# Mutating a nanobody against a putative glutamate 5-kinase

A tryptophan, its broad indole ring projecting from a helix, is the landmark of this site on a putative glutamate 5-kinase from an unclassified Paenibacillus. The binder is a nanobody of 125 residues. All structures and outcomes here are computed, so each change in binding is a prediction and none is a measurement.

Target sequence, possibly a single domain: MKKQWVSFHSQPQGSITVDEGAETALLTGGKSLLPAGIRGSEGDYHPGDVVEVRNLHQETIGRGVVNYAAWQVQAAAGLSSDEVRQRLDVSRIEVIHRDEWVPM

Starting nanobody: QVQLQESGGGLVQAGGSLRLSCAASGRTSSIFAIGWFRKAPGKEREFVAAIDLSSGSEYYADSVKGRFAFSRDNAKNTVYLQMNSLKPEDTAVYYCVAYLRRPYYSPDGRGEDYWGQGTQVTVSS

Residues are numbered sequentially along each chain, without an antibody numbering scheme. At the start, all three of the nanobody's binding loops (CDR1, CDR2 and CDR3) touch the target, as does its framework. Every mutation is in the nanobody, and each variant is compared with the baseline, the best design up to that point.

## Ala33Phe and Tyr59Asn

What follows from Ala33Phe in CDR1 together with Tyr59Asn in CDR2?

Result: The pair is predicted to be highly damaging. In the baseline, both residues rest against target Trp71, and Tyr59 also meets target Ala69. The variant has no reliable pose. Phenylalanine may crowd the indole, or asparagine may cover it poorly, but the effects cannot be separated.

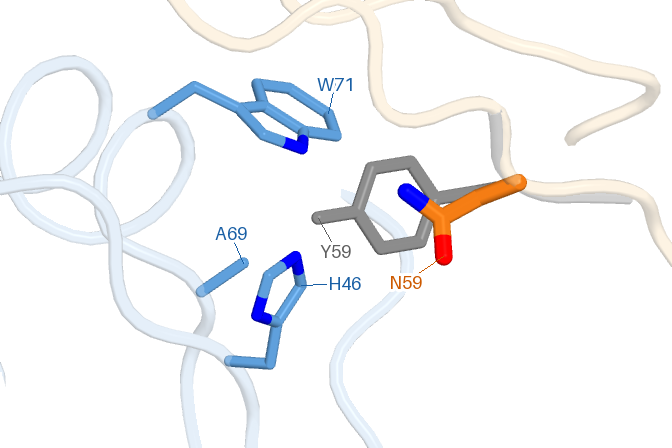
Tyr59Asn overlaid on the baseline pose near target His46, Ala69 and Trp71, with the old side chain gray, the new one orange and target residues blue. In every panel, a dashed line is a polar contact in that particular model; the discussion ignores those that don't recur across predictions.

## Asp52Tyr and Ser57Asp

How does CDR2 respond to Asp52Tyr with Ser57Asp?

Result: This variant is far inferior by the score, and its placement is uncertain. Binder Asp52 lies against target Trp71 and near the like-charged Asp44, while binder Ser57 hydrogen-bonds to target His46. Tyrosine removes one negative charge but may be too bulky, and the new aspartate could bring the repulsion back.

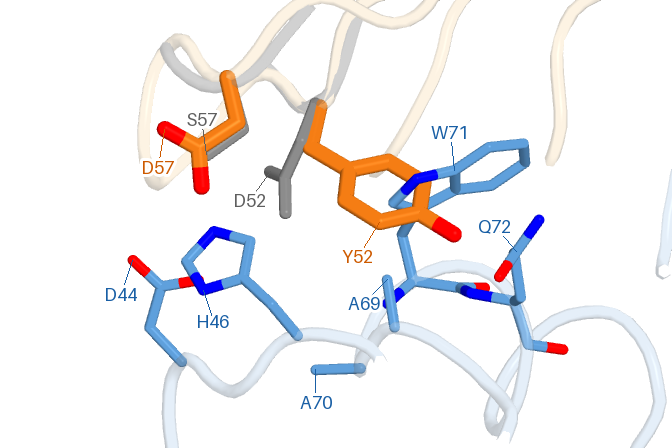
Asp52Tyr and Ser57Asp overlaid on the baseline pose near target Asp44, His46 and Trp71.

## Phe32Gln and Ala33Trp

What do the adjacent CDR1 mutations Phe32Gln and Ala33Trp do?

Result: They are predicted to impair binding severely. Binder Phe32 covers target Trp71, Gln74 and Ala75, with binder Ala33 also against the indole. No dependable complex emerges for the variant. Losing a nonpolar ring at 32, adding bulk at 33, or both could be responsible.

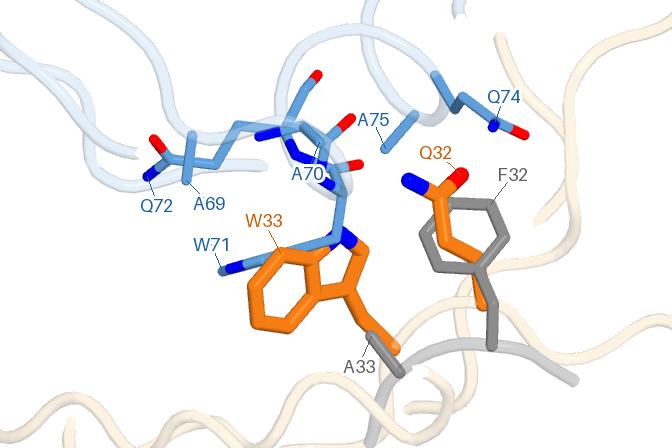
Phe32Gln and Ala33Trp overlaid on the baseline pose beside target Trp71, Gln74 and Ala75.

## Tyr59Leu and Tyr104Phe

Two tyrosines change, through Tyr59Leu in CDR2 and Tyr104Phe in CDR3. What is the effect?

Result: The combination is predicted to be neutral, and the baseline stays. Leu59 gives up contact with target Ala69 and Trp71 and only grazes Gln72. Phe104 cannot make the tyrosine's hydrogen bond to target Gln58 and lies against Arg39 and Gly40. Both old interactions seem dispensable, unless the new packing compensates.

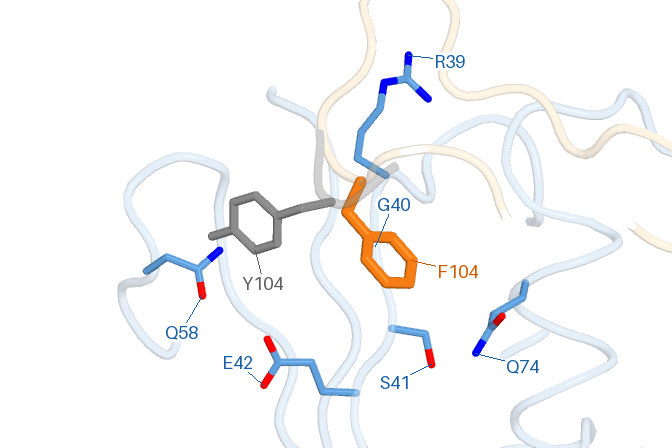
Tyr104Phe near target Arg39, Gly40 and Gln58.

## Arg102Gly and Gly111Ser

How does CDR3 fare with Arg102Gly and Gly111Ser?

Result: The pair is predicted to improve binding and becomes the baseline. Position 102 loses its contact with target Ala77. Ser111 keeps the glycine's backbone-to-backbone hydrogen bond with Ala77, and adds both packing against target Ala75 and a hydrogen bond to its backbone. A small hydroxyl plausibly suits this spot, though neither mutation is tested alone.

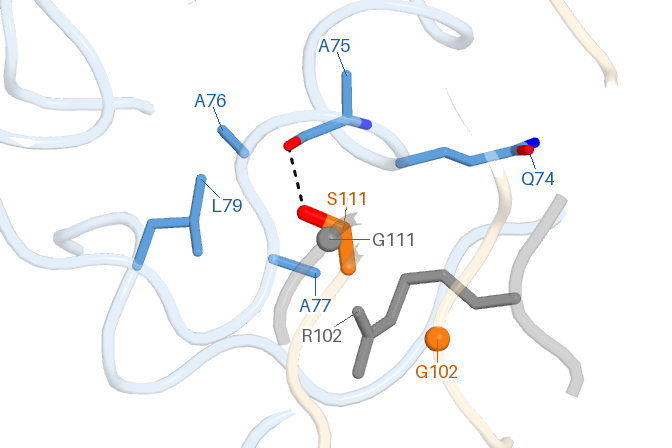
Gly111Ser and Arg102Gly near target Ala75 and Ala77.

## Phe32Tyr and Arg110Val

What happens when Phe32Tyr in CDR1 accompanies Arg110Val in CDR3?

Result: The predicted effect is strongly deleterious, with no trustworthy pose. Binder Arg110 sits near the like-charged target Arg87, but forms a salt bridge with Glu83 and a hydrogen bond to the Gly78 backbone. Valine's side chain can supply neither. Tyr32 also brings a hydroxyl to the ring covering target Trp71, Gln74 and Ala75, so either mutation may be at fault.

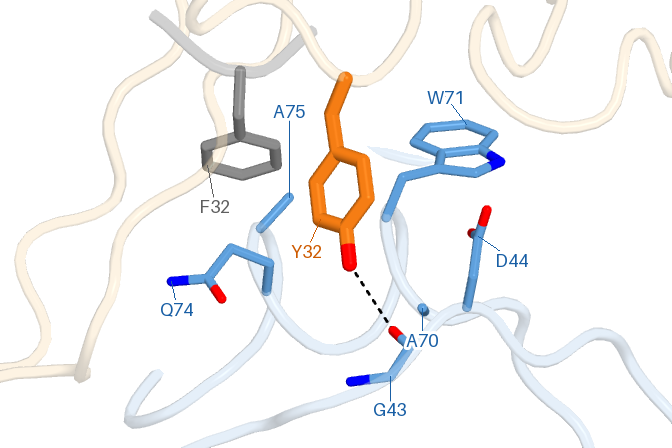
Phe32Tyr beside target Trp71, Gln74 and Ala75.

## Ser57Leu and Tyr99Leu

What comes of two leucines, Ser57Leu in CDR2 and Tyr99Leu in CDR3?

Result: By the score the variant is much inferior, and its pose is unresolved. Binder Ser57 only brushes target His46 in this baseline. Binder Tyr99, however, packs against target Trp71, Ala75 and Leu88 and hydrogen-bonds to the Arg87 backbone. Its replacement is the likelier cause, since leucine is shorter and has no hydroxyl.

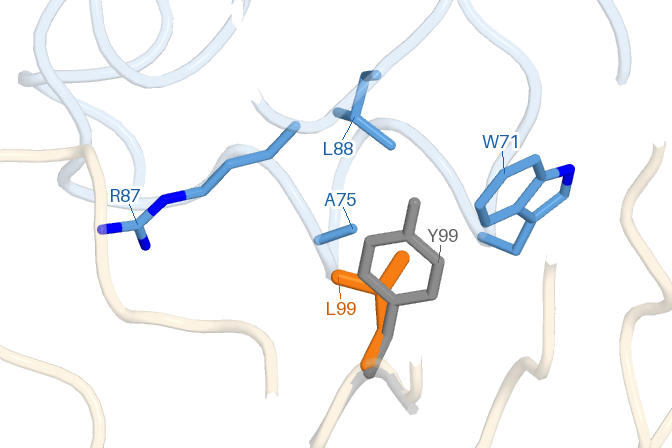
Tyr99Leu overlaid on the baseline pose among target Trp71, Ala75, Arg87 and Leu88.

## Ser29Asp

What does Ser29Asp in CDR1 do?

Result: It is predicted to be tolerated, without gain, and is not kept. Neither residue touches the target consistently, so the added charge probably faces solvent.

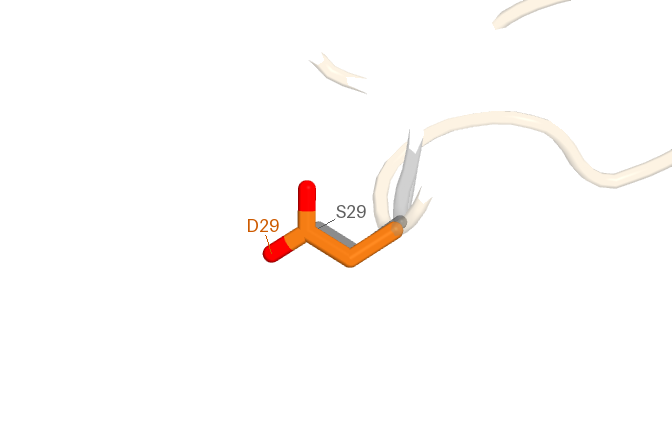
Ser29Asp, with no target residue near enough to draw.

## Tyr99Trp and Tyr104His

How do the CDR3 ring exchanges Tyr99Trp and Tyr104His turn out?

Result: Predicted binding is greatly impaired, and the nanobody cannot be placed with confidence. Binder Tyr104 rests on target Arg39 and Gly40 in the baseline, and histidine may fit there less well. Tryptophan at 99 remains aromatic, but its shape probably cannot reproduce the tyrosine's bond to the target Arg87 backbone.

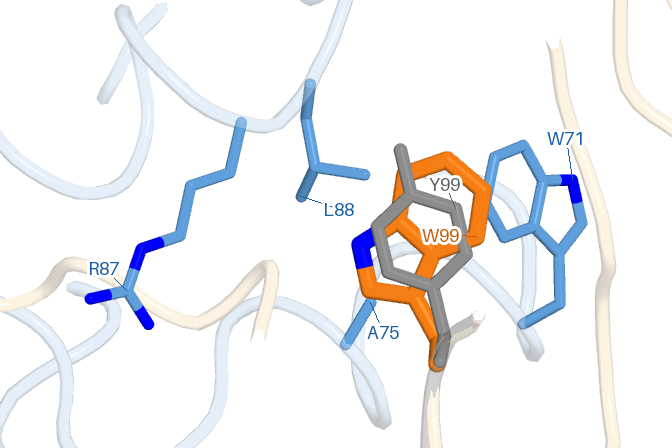
Tyr99Trp overlaid on the baseline pose among target Trp71, Ala75, Arg87 and Leu88.

## Tyr59Phe

What is the effect of removing a CDR2 hydroxyl with Tyr59Phe?

Result: The mutation is predicted to be neutral, so tyrosine stays. Phe59 preserves the contact with target Trp71 and also touches Ala69. The hydroxyl seems to contribute little in this baseline.

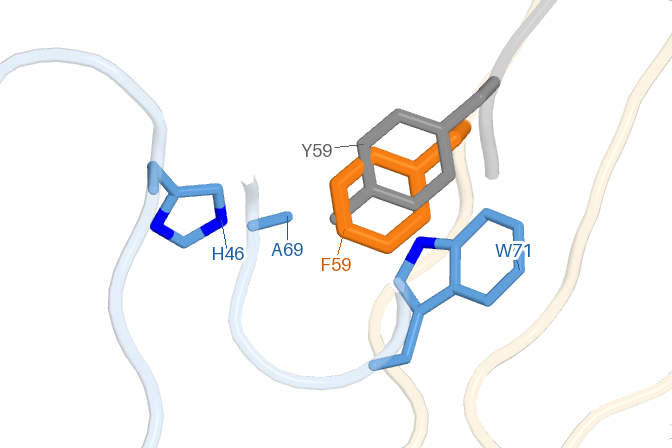
Tyr59Phe near target His46, Ala69 and Trp71.

## Tyr99Phe

What is the effect of removing a CDR3 hydroxyl with Tyr99Phe?

Result: This single mutation is predicted to be severely damaging, leaving no reliable pose. Phenylalanine retains the ring that lies against target Trp71, Ala75 and Leu88, but lacks the group that can bond to the Arg87 backbone. That bond appears to be an anchor, which also fits the variants carrying leucine or tryptophan here.

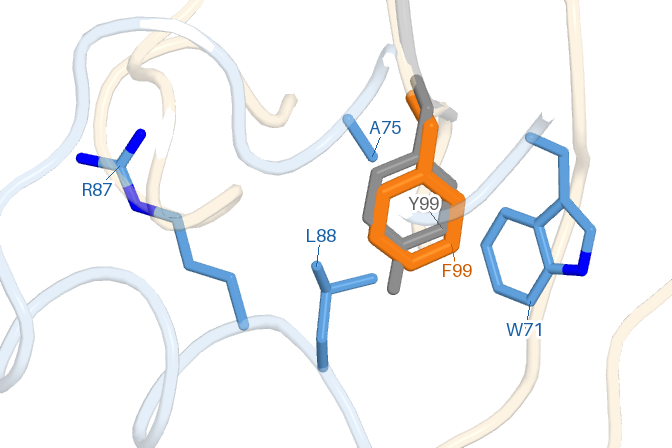
Tyr99Phe overlaid on the baseline pose among target Trp71, Ala75, Arg87 and Leu88.

## Ser55Phe

How does Ser55Phe in CDR2 compare with the baseline?

Result: It is predicted to be beneficial and is carried forward. Serine scarcely reaches target Asp44, whereas phenylalanine lies against both Gly43 and Asp44. Glycine leaves the backbone exposed, probably offering the ring a surface to rest on. Binder Tyr59 also gains a hydrogen bond to target His46.

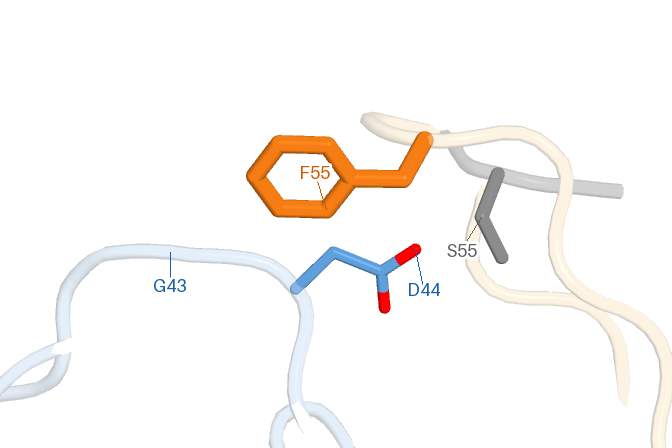
Ser55Phe beside target Gly43 and Asp44.

## Gly109Ser and Ser111Trp

What do Gly109Ser and Ser111Trp do in CDR3?

Result: They are predicted to be very deleterious. Position 109 loses a faint contact with target Ala77. Trp111 meets target Leu79 and Arg87, abandoning the serine's packing on Ala75 and its hydrogen bonds to the Gln74 and Ala77 backbones.

Elsewhere, binder Phe37, Arg45 and Tyr59 lose their contacts with target Leu88, Gln86 and His46, respectively. Such scattered losses suggest that the bulky indole shifts the whole nanobody, although Gly109Ser may contribute.

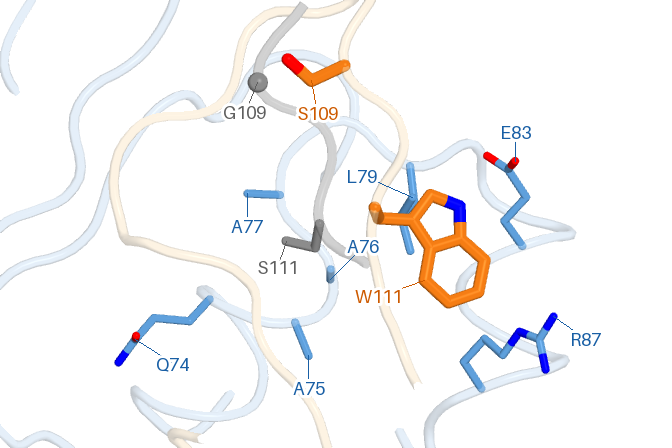
Ser111Trp and Gly109Ser near target Gln74, Ala75, Ala77, Leu79 and Arg87.

## Phe55Gly

What follows from Phe55Gly in CDR2?

Result: The variant is inferior by the score and is dropped. Glycine loses the packing against target Gly43 and Asp44. Binder Ser57 also loses a hydrogen bond to Asp44, and binder Arg110 its contact with target Leu79. With serine and glycine both trailing phenylalanine, covering this loop appears to matter.

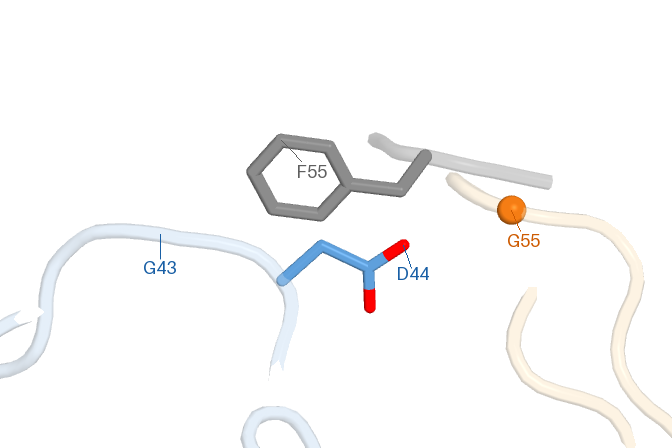
Phe55Gly beside target Gly43 and Asp44.

## Ala50Val

How does the design respond to Ala50Val in CDR2?

Result: Valine is predicted to be tolerated but no better, so alanine remains. Both touch target Trp71, but with valine present binder Ala33 no longer does. The extra bulk may simply trade one contact for another.

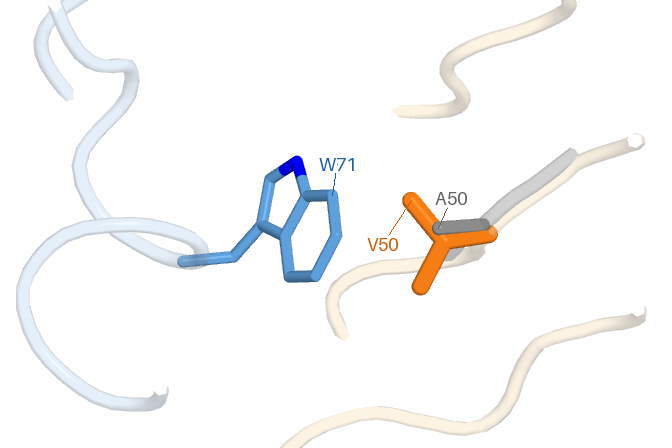
Ala50Val beside target Trp71.

## Ser57Gly and Leu100Val

What results from Ser57Gly in CDR2 with Leu100Val in CDR3?

Result: Together they are predicted to be advantageous, and both enter the baseline. Gly57 gives up the hydrogen bond to target Asp44, and position 100 has no stable target contact before or after. Binder Arg110 gains packing on target Gly78, while binder Ser111 exchanges its bonds to the Gln74 and Ala77 backbones for one to Ala75. These shifts do not clearly explain the gain.

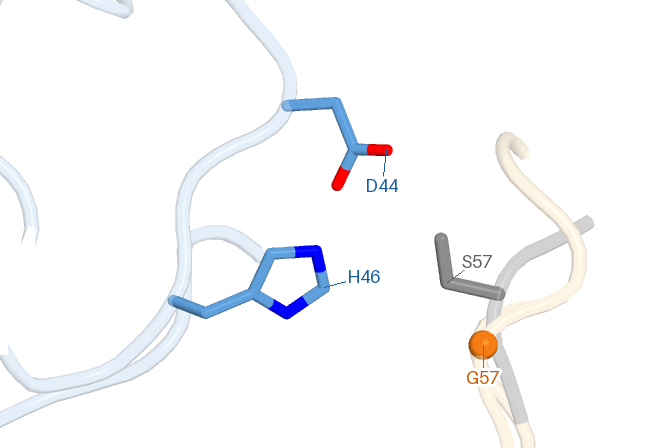
Ser57Gly near target Asp44 and His46.

## Tyr105Ile

What does Tyr105Ile in CDR3 do?

Result: This variant is superior by the score and is adopted. Neither side chain holds a contact with the target, but binder Ser111 regains its hydrogen bond to the target Gln74 backbone. An indirect effect on loop shape is possible, though unproven.

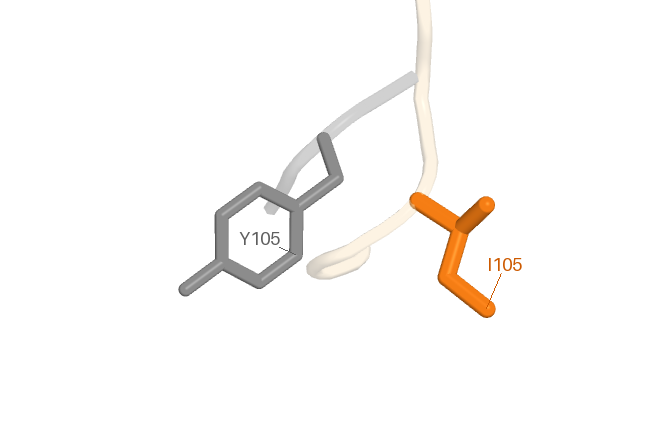
Tyr105Ile, with the previous binder overlaid on the new pose and no target residue near enough to draw.

## What the target wants from a binder

The best design carries Ser55Phe, Ser57Gly, Leu100Val, Arg102Gly, Tyr105Ile and Gly111Ser. It is far superior to the start by the score, and its interface is predicted with confidence.

Final nanobody: QVQLQESGGGLVQAGGSLRLSCAASGRTSSIFAIGWFRKAPGKEREFVAAIDLSFGGEYYADSVKGRFAFSRDNAKNTVYLQMNSLKPEDTAVYYCVAYVRGPYISPDGRSEDYWGQGTQVTVSS

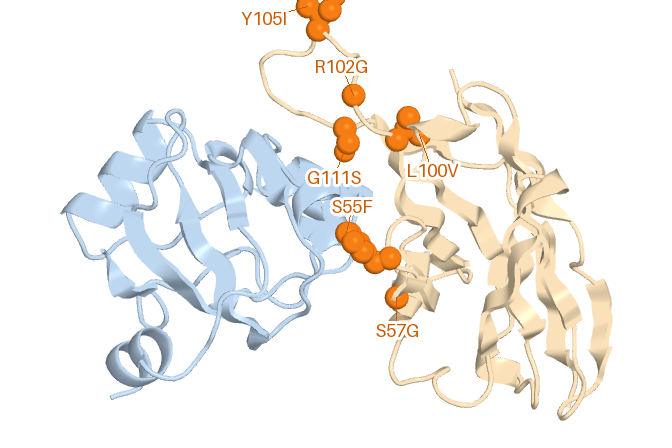
The final complex, with the target pale blue, the binder pale orange and side chains that differ from the start as orange spheres.

The predictions favor enclosing target Trp71 with aromatic rings at binder positions 32, 59 and 99 and small side chains at 33 and 50. Tyrosine at 99 is the clearest preference, probably because it combines packing with a bond to the target Arg87 backbone. Position 59 is more forgiving, and 50 accepts valine. Phenylalanine at 55 extends the interface over target Gly43 and Asp44.

In CDR3, the favored design has a small polar serine at 111, bonding to the target Gln74 and Ala75 backbones and to Arg87. Binder Arg110 and Asp113 form salt bridges with target Glu83 and Arg87, respectively. Framework Phe37, Arg45 and Phe47 meet target Leu88, Gln86 and Asp89, though neither they nor Asp113 are varied.

Above all, the predictions argue against replacing binder Tyr99 or stripping the ring from position 55. On the weaker evidence of paired mutations, they also discourage replacing Phe32 or Arg110, and placing large rings at 33, 52 or 111.